Biochemist: The target is a helix-turn-helix transcriptional regulator from Actinomycetes.

Target sequence: MAISLAGRLAERGDVPLGTGCPMDRTLRAIGNRTALLLVREVFYGTSRFDALAKRVGVSEAVAAQRLRELVEVGVLTKEPYRDPGQRTRQAYVLTDAGRDLLPVVVALVQWGAAHTEGTAPRRTHVGCGEPVEVELRCAAGHVVGEADLELGTA

Starting minibinder: ESLWDQYDRLFREAAEAGLDDDDLNALQASLKAAGHGFSEDFDPEELRIFNAALARLVERRRAQ

In silico complex, binder last:
């Protein structure tokens, strides 16, 4: 069973969607392994450059470049900070657009926990303690599965 | 071209040549073993050394 397609999506034949596809545009912006791991660490509360590089386990050069790209595309912004007796440095924080990646990050973790080997951290609701899962819902609150989803252009 | 502009360009060229972040992590590890650091302050001399090494790596990959 597959997602239903409508409009130009149903009629496209073998033509690639290219940059007309928002998923392709998303991957061009953030589709780097290190970049997504850095975003995860910022959600976990890490903001300082040295801690980000260490906790992701990458070189400072790679961390610096991926952080610069995340700022350029608007996922992160830089805020200056200064510890007493030290020079001004940069902290990285989520923008509003970056905060919209929370469901994406959680979905990646959820998929990895279910389909790859290894330990996985627990994801629980602070209010009731029950596990948190990503799922699709329509505006009326129905859970939407693959057979219940239609994609179209108008 | 500033050192940061050169840095940005070399990362794009590295990707075009098929180098990934693991290759670049290994490059910096070899520079650290040779006594060349990379601080969060983005020291210009550290950037010059890294950029030169990355340019050589890109050139070697393209020759293969």
């Amino acid at each position: 069973m597959a997602i239903s397609l409508a409009g130009r999506l149903a009629e496209r034949g073998d033509v690639p969607l290219g940059t007309g596809c928002p998923m392709d545009r998303t991957l061009r912006a953030i589709g780097n392994r290190t970049a997504l791991l850095l975003v995860r660490e910022v959600f976990y509360g890490t903001s300082r450059f040295d801690a980000l590089a260490k906790r992701v386990g990458v070189s400072e050069a790679v961390a610096a470049q991926r952080l610069r790209e995340l700022v350029e595309v608007g996922v992160l912004t830089k805020e200056p900070y200064r510890d007493p007796g030290q020079r001004t440095r940069q902290a990285y924080v989520l923008t509003d657009a970056g905060r919209d990646l929370l469901p994406v990050v959680v979905a990646l973790v959820q998929w990895g926990a279910a389909h790859t080997e290894g330990t996985a951290p627990r994801r629980t609701h602070v209010g009731c303690g029950e596990p948190v899962e990503v799922e699709l819902r329509c505006a009326a609150g129905h859970v939407v599965g693959e057979a219940d989803l239609e994609l179209g252009t108008a | 071209e500033s050192l940061w502009d050169q840095y940005d360009r070399l990362f794009r060229e590295a990707a075009e040549a098929g180098l990934d972040d693991d290759d670049l992590n290994a490059l910096q590890a070899s520079l650290k073993a040779a006594g060349h650091g990379f601080s969060e302050d983005f020291d210009p001399e550290e950037l010059r050394i890294f950029n030169a090494a990355l340019a050589r790596l890109v050139e070697r990959r393209r020759a293969q």

Structural biologist: Every structure and every effect on binding here is computed rather than measured.

Biochemist: What does D8S+F38D do to the binder?

Structural biologist: D8, in helix 1, forms a salt bridge with target R68, and the loop residue F38 rests against target A61. Predicted binding is far weaker, so the starting design remains the parent. No reliable bound structure emerges, and this variant alone cannot separate the substitutions.

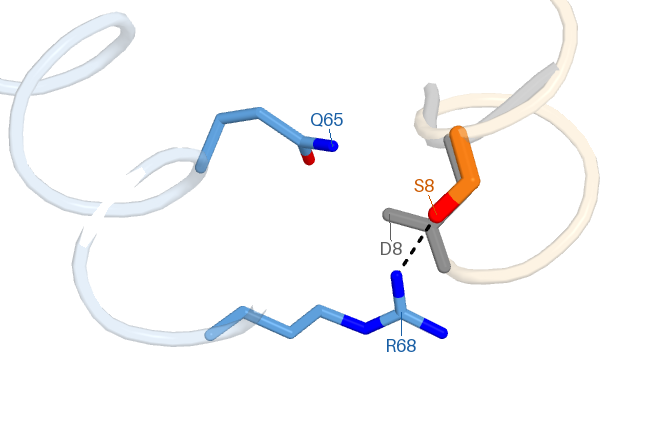
D8S beside target Q65 and R68, with the old side chain gray, the new one orange and target residues blue. Throughout, dashed lines are the polar contacts of just the one model drawn; the discussion ignores those that don't recur across predictions.

Biochemist: And D8S+V58I?

Structural biologist: D8 pairs with target R68, while the binder's V58, in helix 3, has no stable target contact. This variant outperforms the parent in silico and replaces it. S8 hydrogen-bonds to target Q65 and R68, and I58 stays off the interface. Either substitution could supply the gain, but serine's acceptance here suggests that F38D drove the earlier loss.

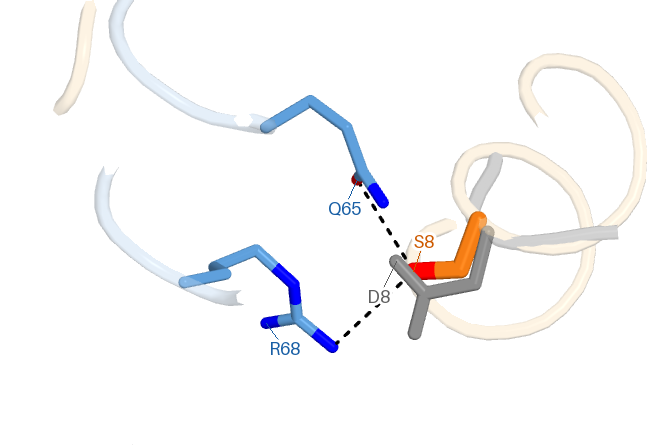
D8S with target Q65 and R68.

Biochemist: What about F11V?

Structural biologist: F11, in helix 1, lies against target V62 and Q65. Predicted affinity decreases sharply, and the binder cannot be placed with confidence. Valine is probably too short to cover the surface that the ring reaches.

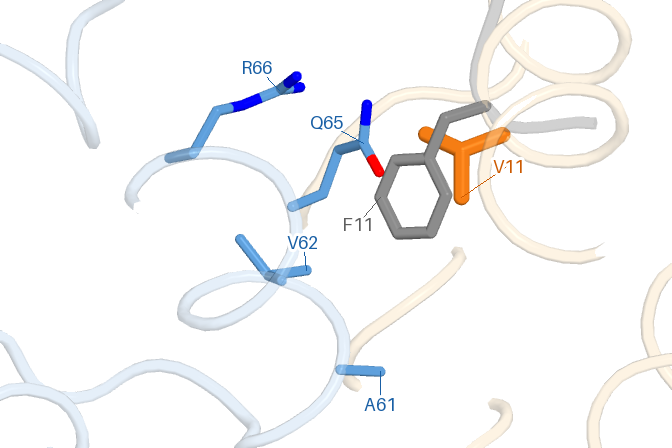
F11V with target A61, V62, Q65 and R66.

Biochemist: How does D21T+F50Y fare?

Structural biologist: D21, in helix 2, hydrogen-bonds to target N32 and T34, touches target V62 and forms a salt bridge with target R66. F50, in helix 3, contacts target A61. The variant is a poorer predicted binder. Y50 keeps that contact, but T21 touches only target V58. Although binder F11 and L24 gain packing against target R66 and V62, respectively, losing the aspartate's polar network plausibly costs more. F50Y may also contribute.

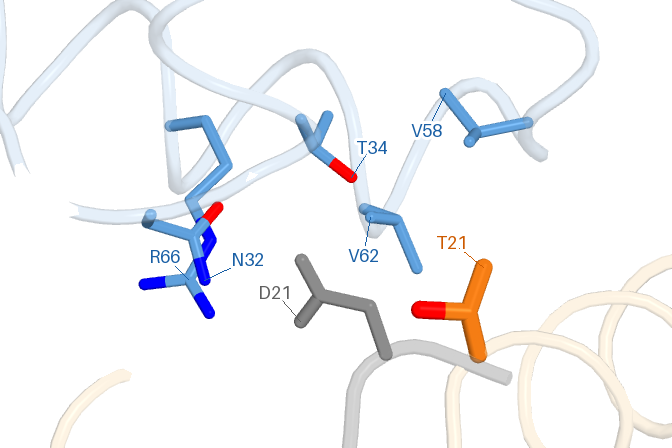
D21T with target N32, T34, V58, V62 and R66.

Biochemist: What does the charge reversal R56E do?

Structural biologist: Binder R56, in helix 3, has no lasting contact with the target. Predicted binding is essentially unchanged, and the parent stays. The glutamate finds no partner either, which may explain why charge matters little here.

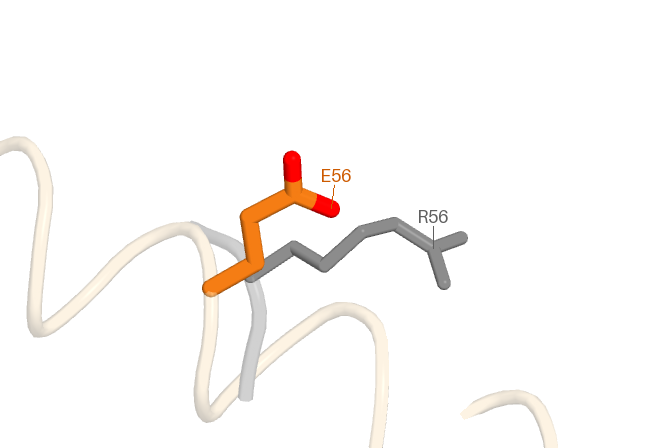
R56E, with no target residue near enough to draw.

Biochemist: And Y7N+Q28K?

Structural biologist: Y7, in helix 1, contacts target A61 and Q65 and hydrogen-bonds to the A61 backbone. Q28, in helix 2, hydrogen-bonds to target S59 and E60 and the backbone of E60 and A61. The pair is predicted to diminish binding greatly, leaving no dependable complex. Asparagine may lose the ring's packing, and lysine cannot both donate and accept hydrogen bonds as glutamine does, but their effects are not separated.

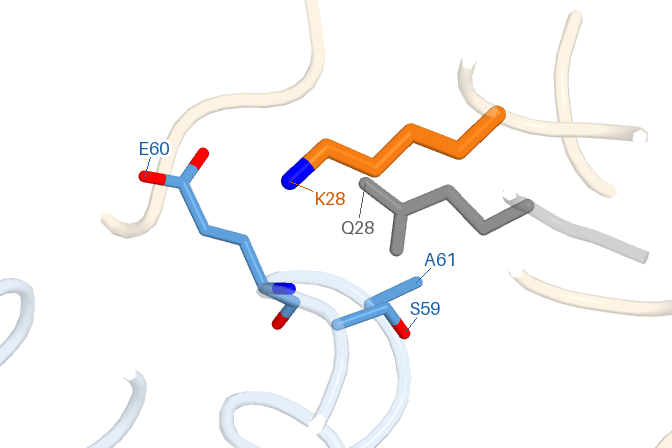
Q28K with target S59, E60 and A61.

Biochemist: What happens with W4F?

Structural biologist: W4, in helix 1, leans on target R68. Predicted affinity increases, making this the parent. F4 retains that contact, and binder Y7 gains a hydrogen bond to the backbone of target Q65. Meanwhile, binder S8 loses its bond to Q65, and binder E40 its packing against target R89. The smaller ring may let the helix settle more favorably.

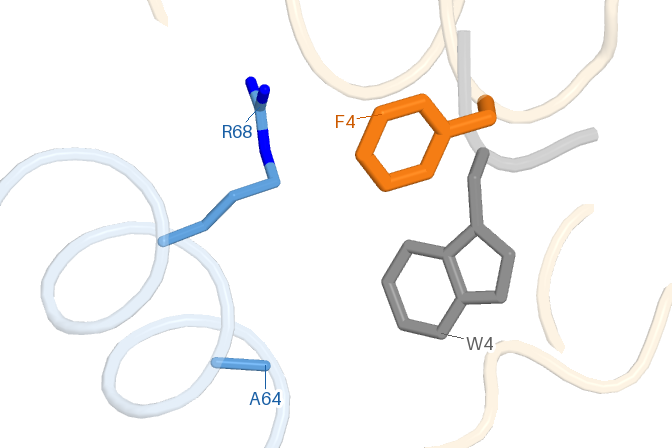
W4F with target A64 and R68.

Biochemist: What about D21M+N25G?

Structural biologist: Both sit in helix 2. D21 holds its network with target N32, T34 and R66, while N25 touches target V58 and hydrogen-bonds to the side chain and backbone of target S59. The variant badly underperforms in silico, with no trustworthy docked arrangement. Both polar side chains are gone, and glycine may also loosen the helix, so either substitution could be responsible.

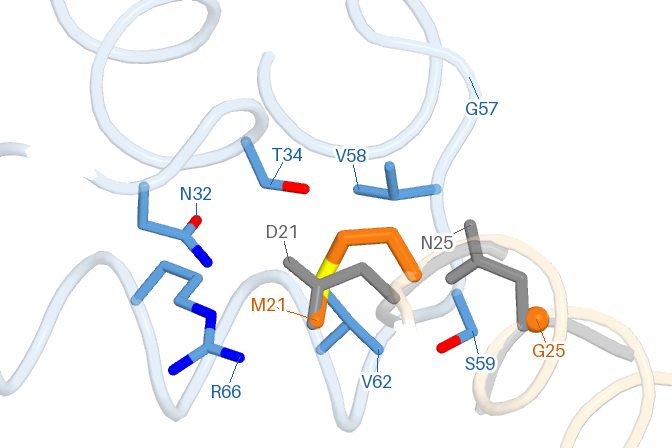
D21M+N25G laid onto the parent's pose, with target residues including N32, T34, V58, S59 and R66.

Biochemist: And A17V?

Structural biologist: Binder A17, in helix 1, makes no persistent target contact. Predicted affinity stays about level, so alanine is retained. Valine's extra bulk apparently reaches nothing on the target.

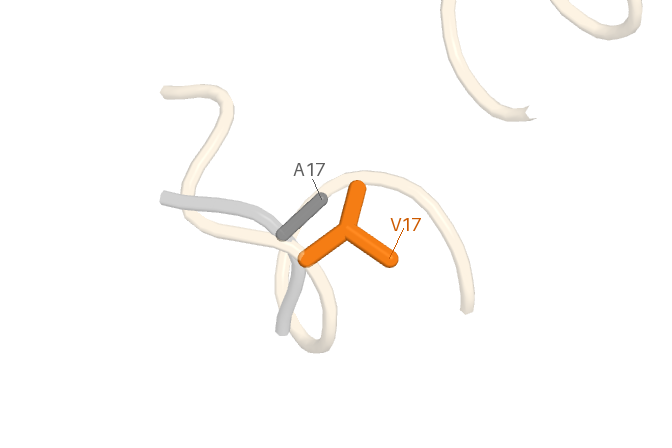
A17V, with no target residue close enough to show.

Biochemist: How does F4E+F38P turn out?

Structural biologist: F4 rests on target R68, and F38 on target E60 and A61. This is a much poorer predicted binder, with no convincing bound structure. Losing either ring could remove useful packing, and proline might reshape the loop.

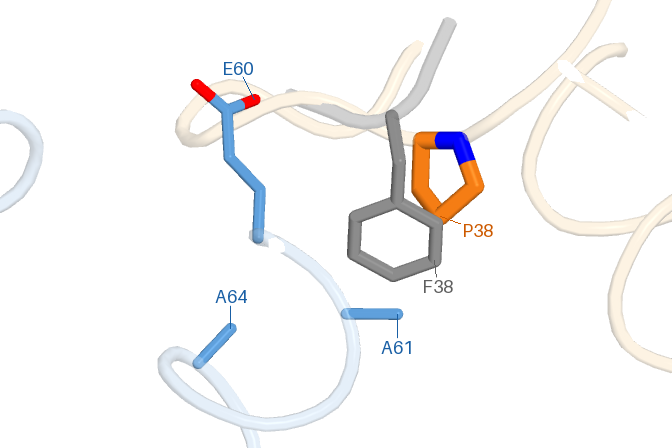
F38P with target E60, A61 and A64.

Biochemist: What does Y7M do?

Structural biologist: In the parent, Y7 lies against target Q65 and hydrogen-bonds to the backbone of target A61 and Q65. The substitution is predicted to boost binding and is carried forward. M7 keeps the packing without those bonds. Binder F4 now touches target A64 and hydrogen-bonds through its own backbone to target R68, which also gains a salt bridge with binder D5. Flexible methionine may allow helix 1 to fit more snugly.

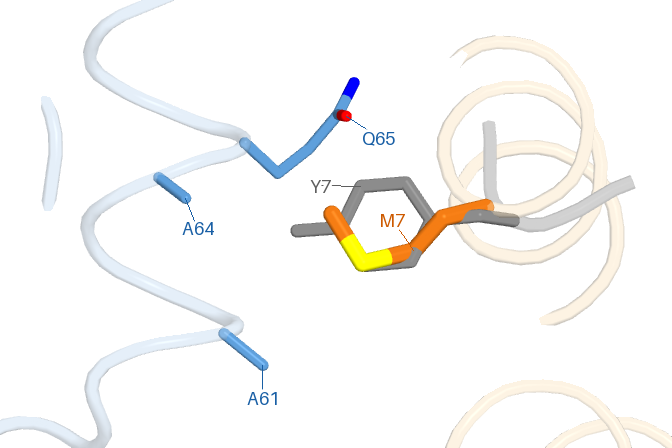
Y7M with target A61, A64 and Q65.

Biochemist: And F11Y+F38N?

Structural biologist: F11 covers target V62 and Q65, and F38 meets target E60 and A61. Predicted binding is much weaker, and the binder's placement becomes uncertain. The added hydroxyl may be hard to bury, or asparagine may lose the loop's packing. Each variant replacing F38 so far fares badly, though always alongside another substitution.

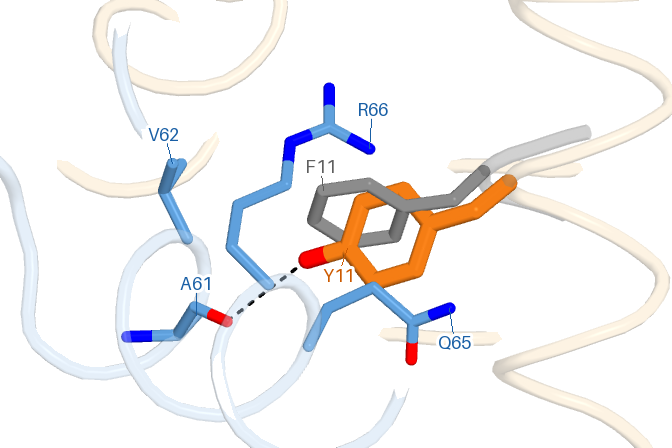
F11Y with target A61, V62, Q65 and R66.

Biochemist: What about Q6E+E16A?

Structural biologist: Neither Q6 nor E16, both in helix 1, consistently touches the target. The variant performs much like the parent in silico and is not kept. The replacements make no stable contacts either, probably leaving the interface largely undisturbed.

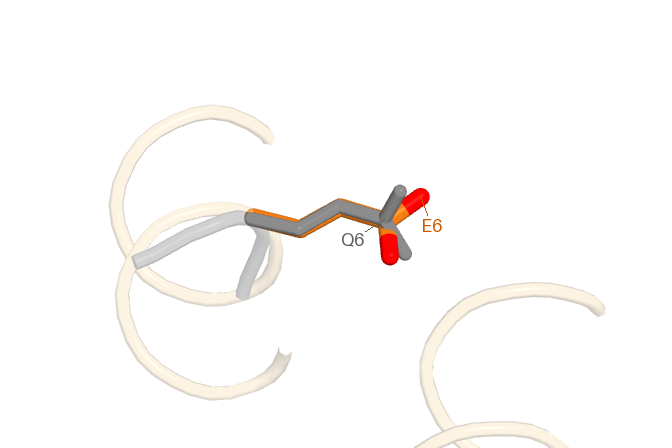
Q6E, with no target residue within drawing range.

Biochemist: What happens with D5Y?

Structural biologist: D5, in helix 1, forms a salt bridge with target R68. Predicted affinity decreases. Y5 only grazes that arginine, and binder F4 loses contact with target A64. A neutral ring seems a poor exchange for the complementary charge.

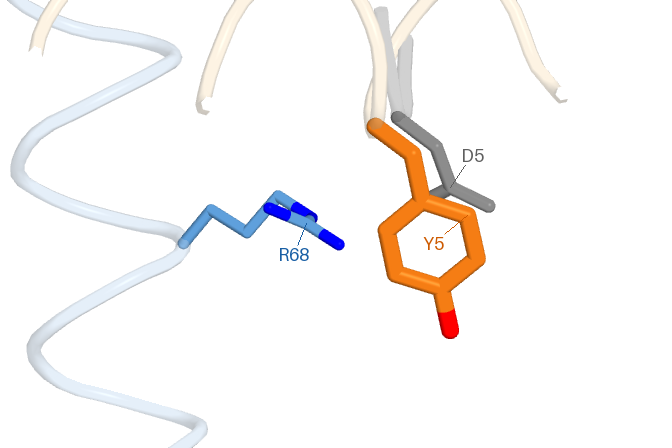
D5Y with target R68.

Biochemist: And Q28M?

Structural biologist: Q28 sits against target S59 and hydrogen-bonds along target S59, E60 and A61. The variant underperforms in silico. M28 still touches S59 but makes none of those bonds, and binder F4 loses its contact with target A64. Similar size appears insufficient without the amide, which also fits the earlier variant containing Q28K.

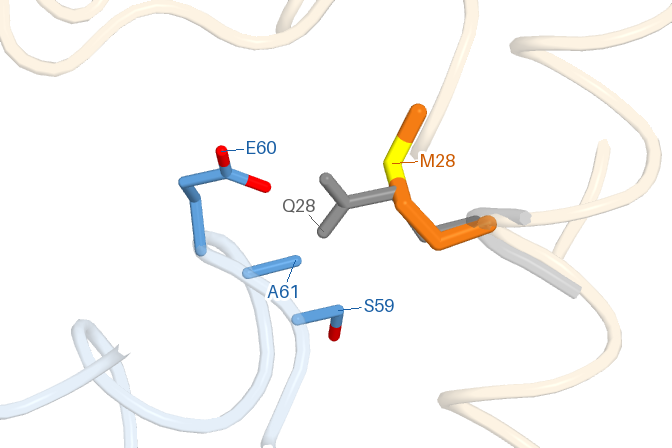
Q28M with target S59, E60 and A61.

Biochemist: What does Q6E do alone?

Structural biologist: Binder Q6 has no regular partner on the target. Predicted binding is about the same, so the parent stands. E6 also lacks a partner. Binder K32 loses its salt bridge with target E60, suggesting that this pairing contributes little.

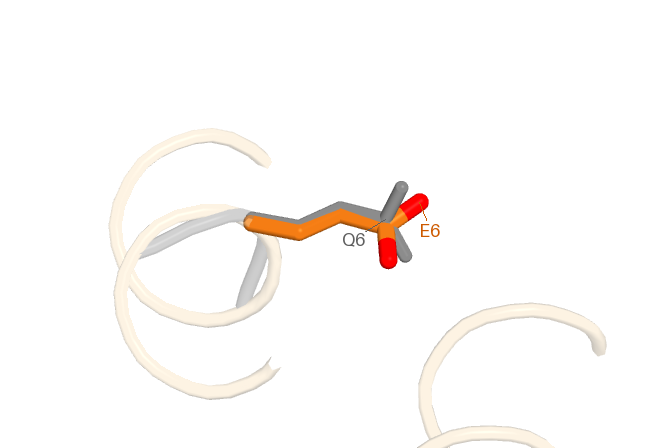
Q6E, with no target residue near enough to include.

Biochemist: And P44A?

Structural biologist: Binder P44, in helix 3, has no sustained target contact. Predicted affinity hardly moves, and proline stays. Alanine likewise remains off the interface, presumably why the exchange is tolerated.

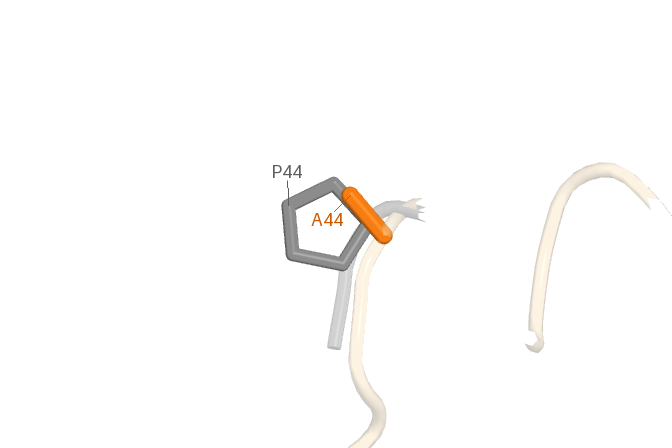
P44A, with no target residue close enough to appear.

Biochemist: Which design is best overall?

Structural biologist: The one carrying W4F+Y7M+D8S+V58I. It is a far better predicted binder than the starting design, with a confidently modelled interface.

Final sequence: ESLFDQMSRLFREAAEAGLDDDDLNALQASLKAAGHGFSEDFDPEELRIFNAALARLIERRRAQ

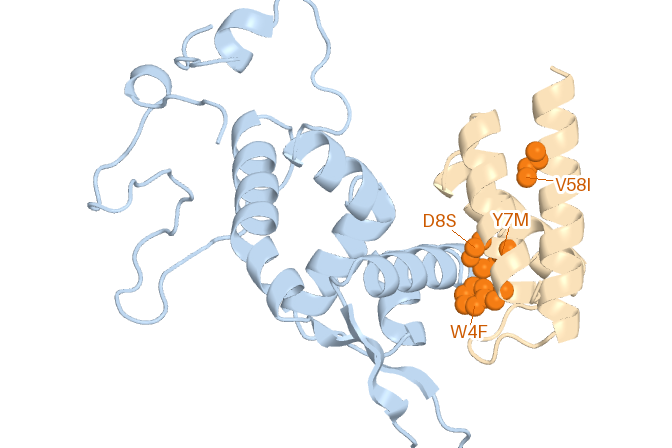
The final complex, with the target pale blue, the binder pale orange and the side chains changed by W4F+Y7M+D8S+V58I as orange spheres.

Biochemist: What does this target want from a binder?

Structural biologist: The predictions favor nonpolar packing along the target helix from A61 to R68, bordered by matched polar groups. On binder helix 1, that means phenylalanine at 4 and 11 and methionine at 7. Aspartate at 5 pairs with target R68, and serine at 8 bonds to target Q65 and R68, though its benefit is not separated from that of binder I58.

On helix 2, they favor aspartate at 21 for target N32, T34 and R66, and amides at 25 and 28 for the stretch around target S59. In the binder's loop, F38 covers target E60 and A61, F42 meets target F49 and A64, and acidic E40 and D41 pair with target R89, although F42, E40 and D41 are never varied.

The predictions argue against shrinking binder F11 or trading D5 or Q28 for largely nonpolar bulk. With less certainty, because the substitutions come in pairs, they also discourage replacing binder D21, N25 or F38. The substitutions tried away from the interface at binder positions 6, 16, 17, 44 and 56 offer no predicted gain.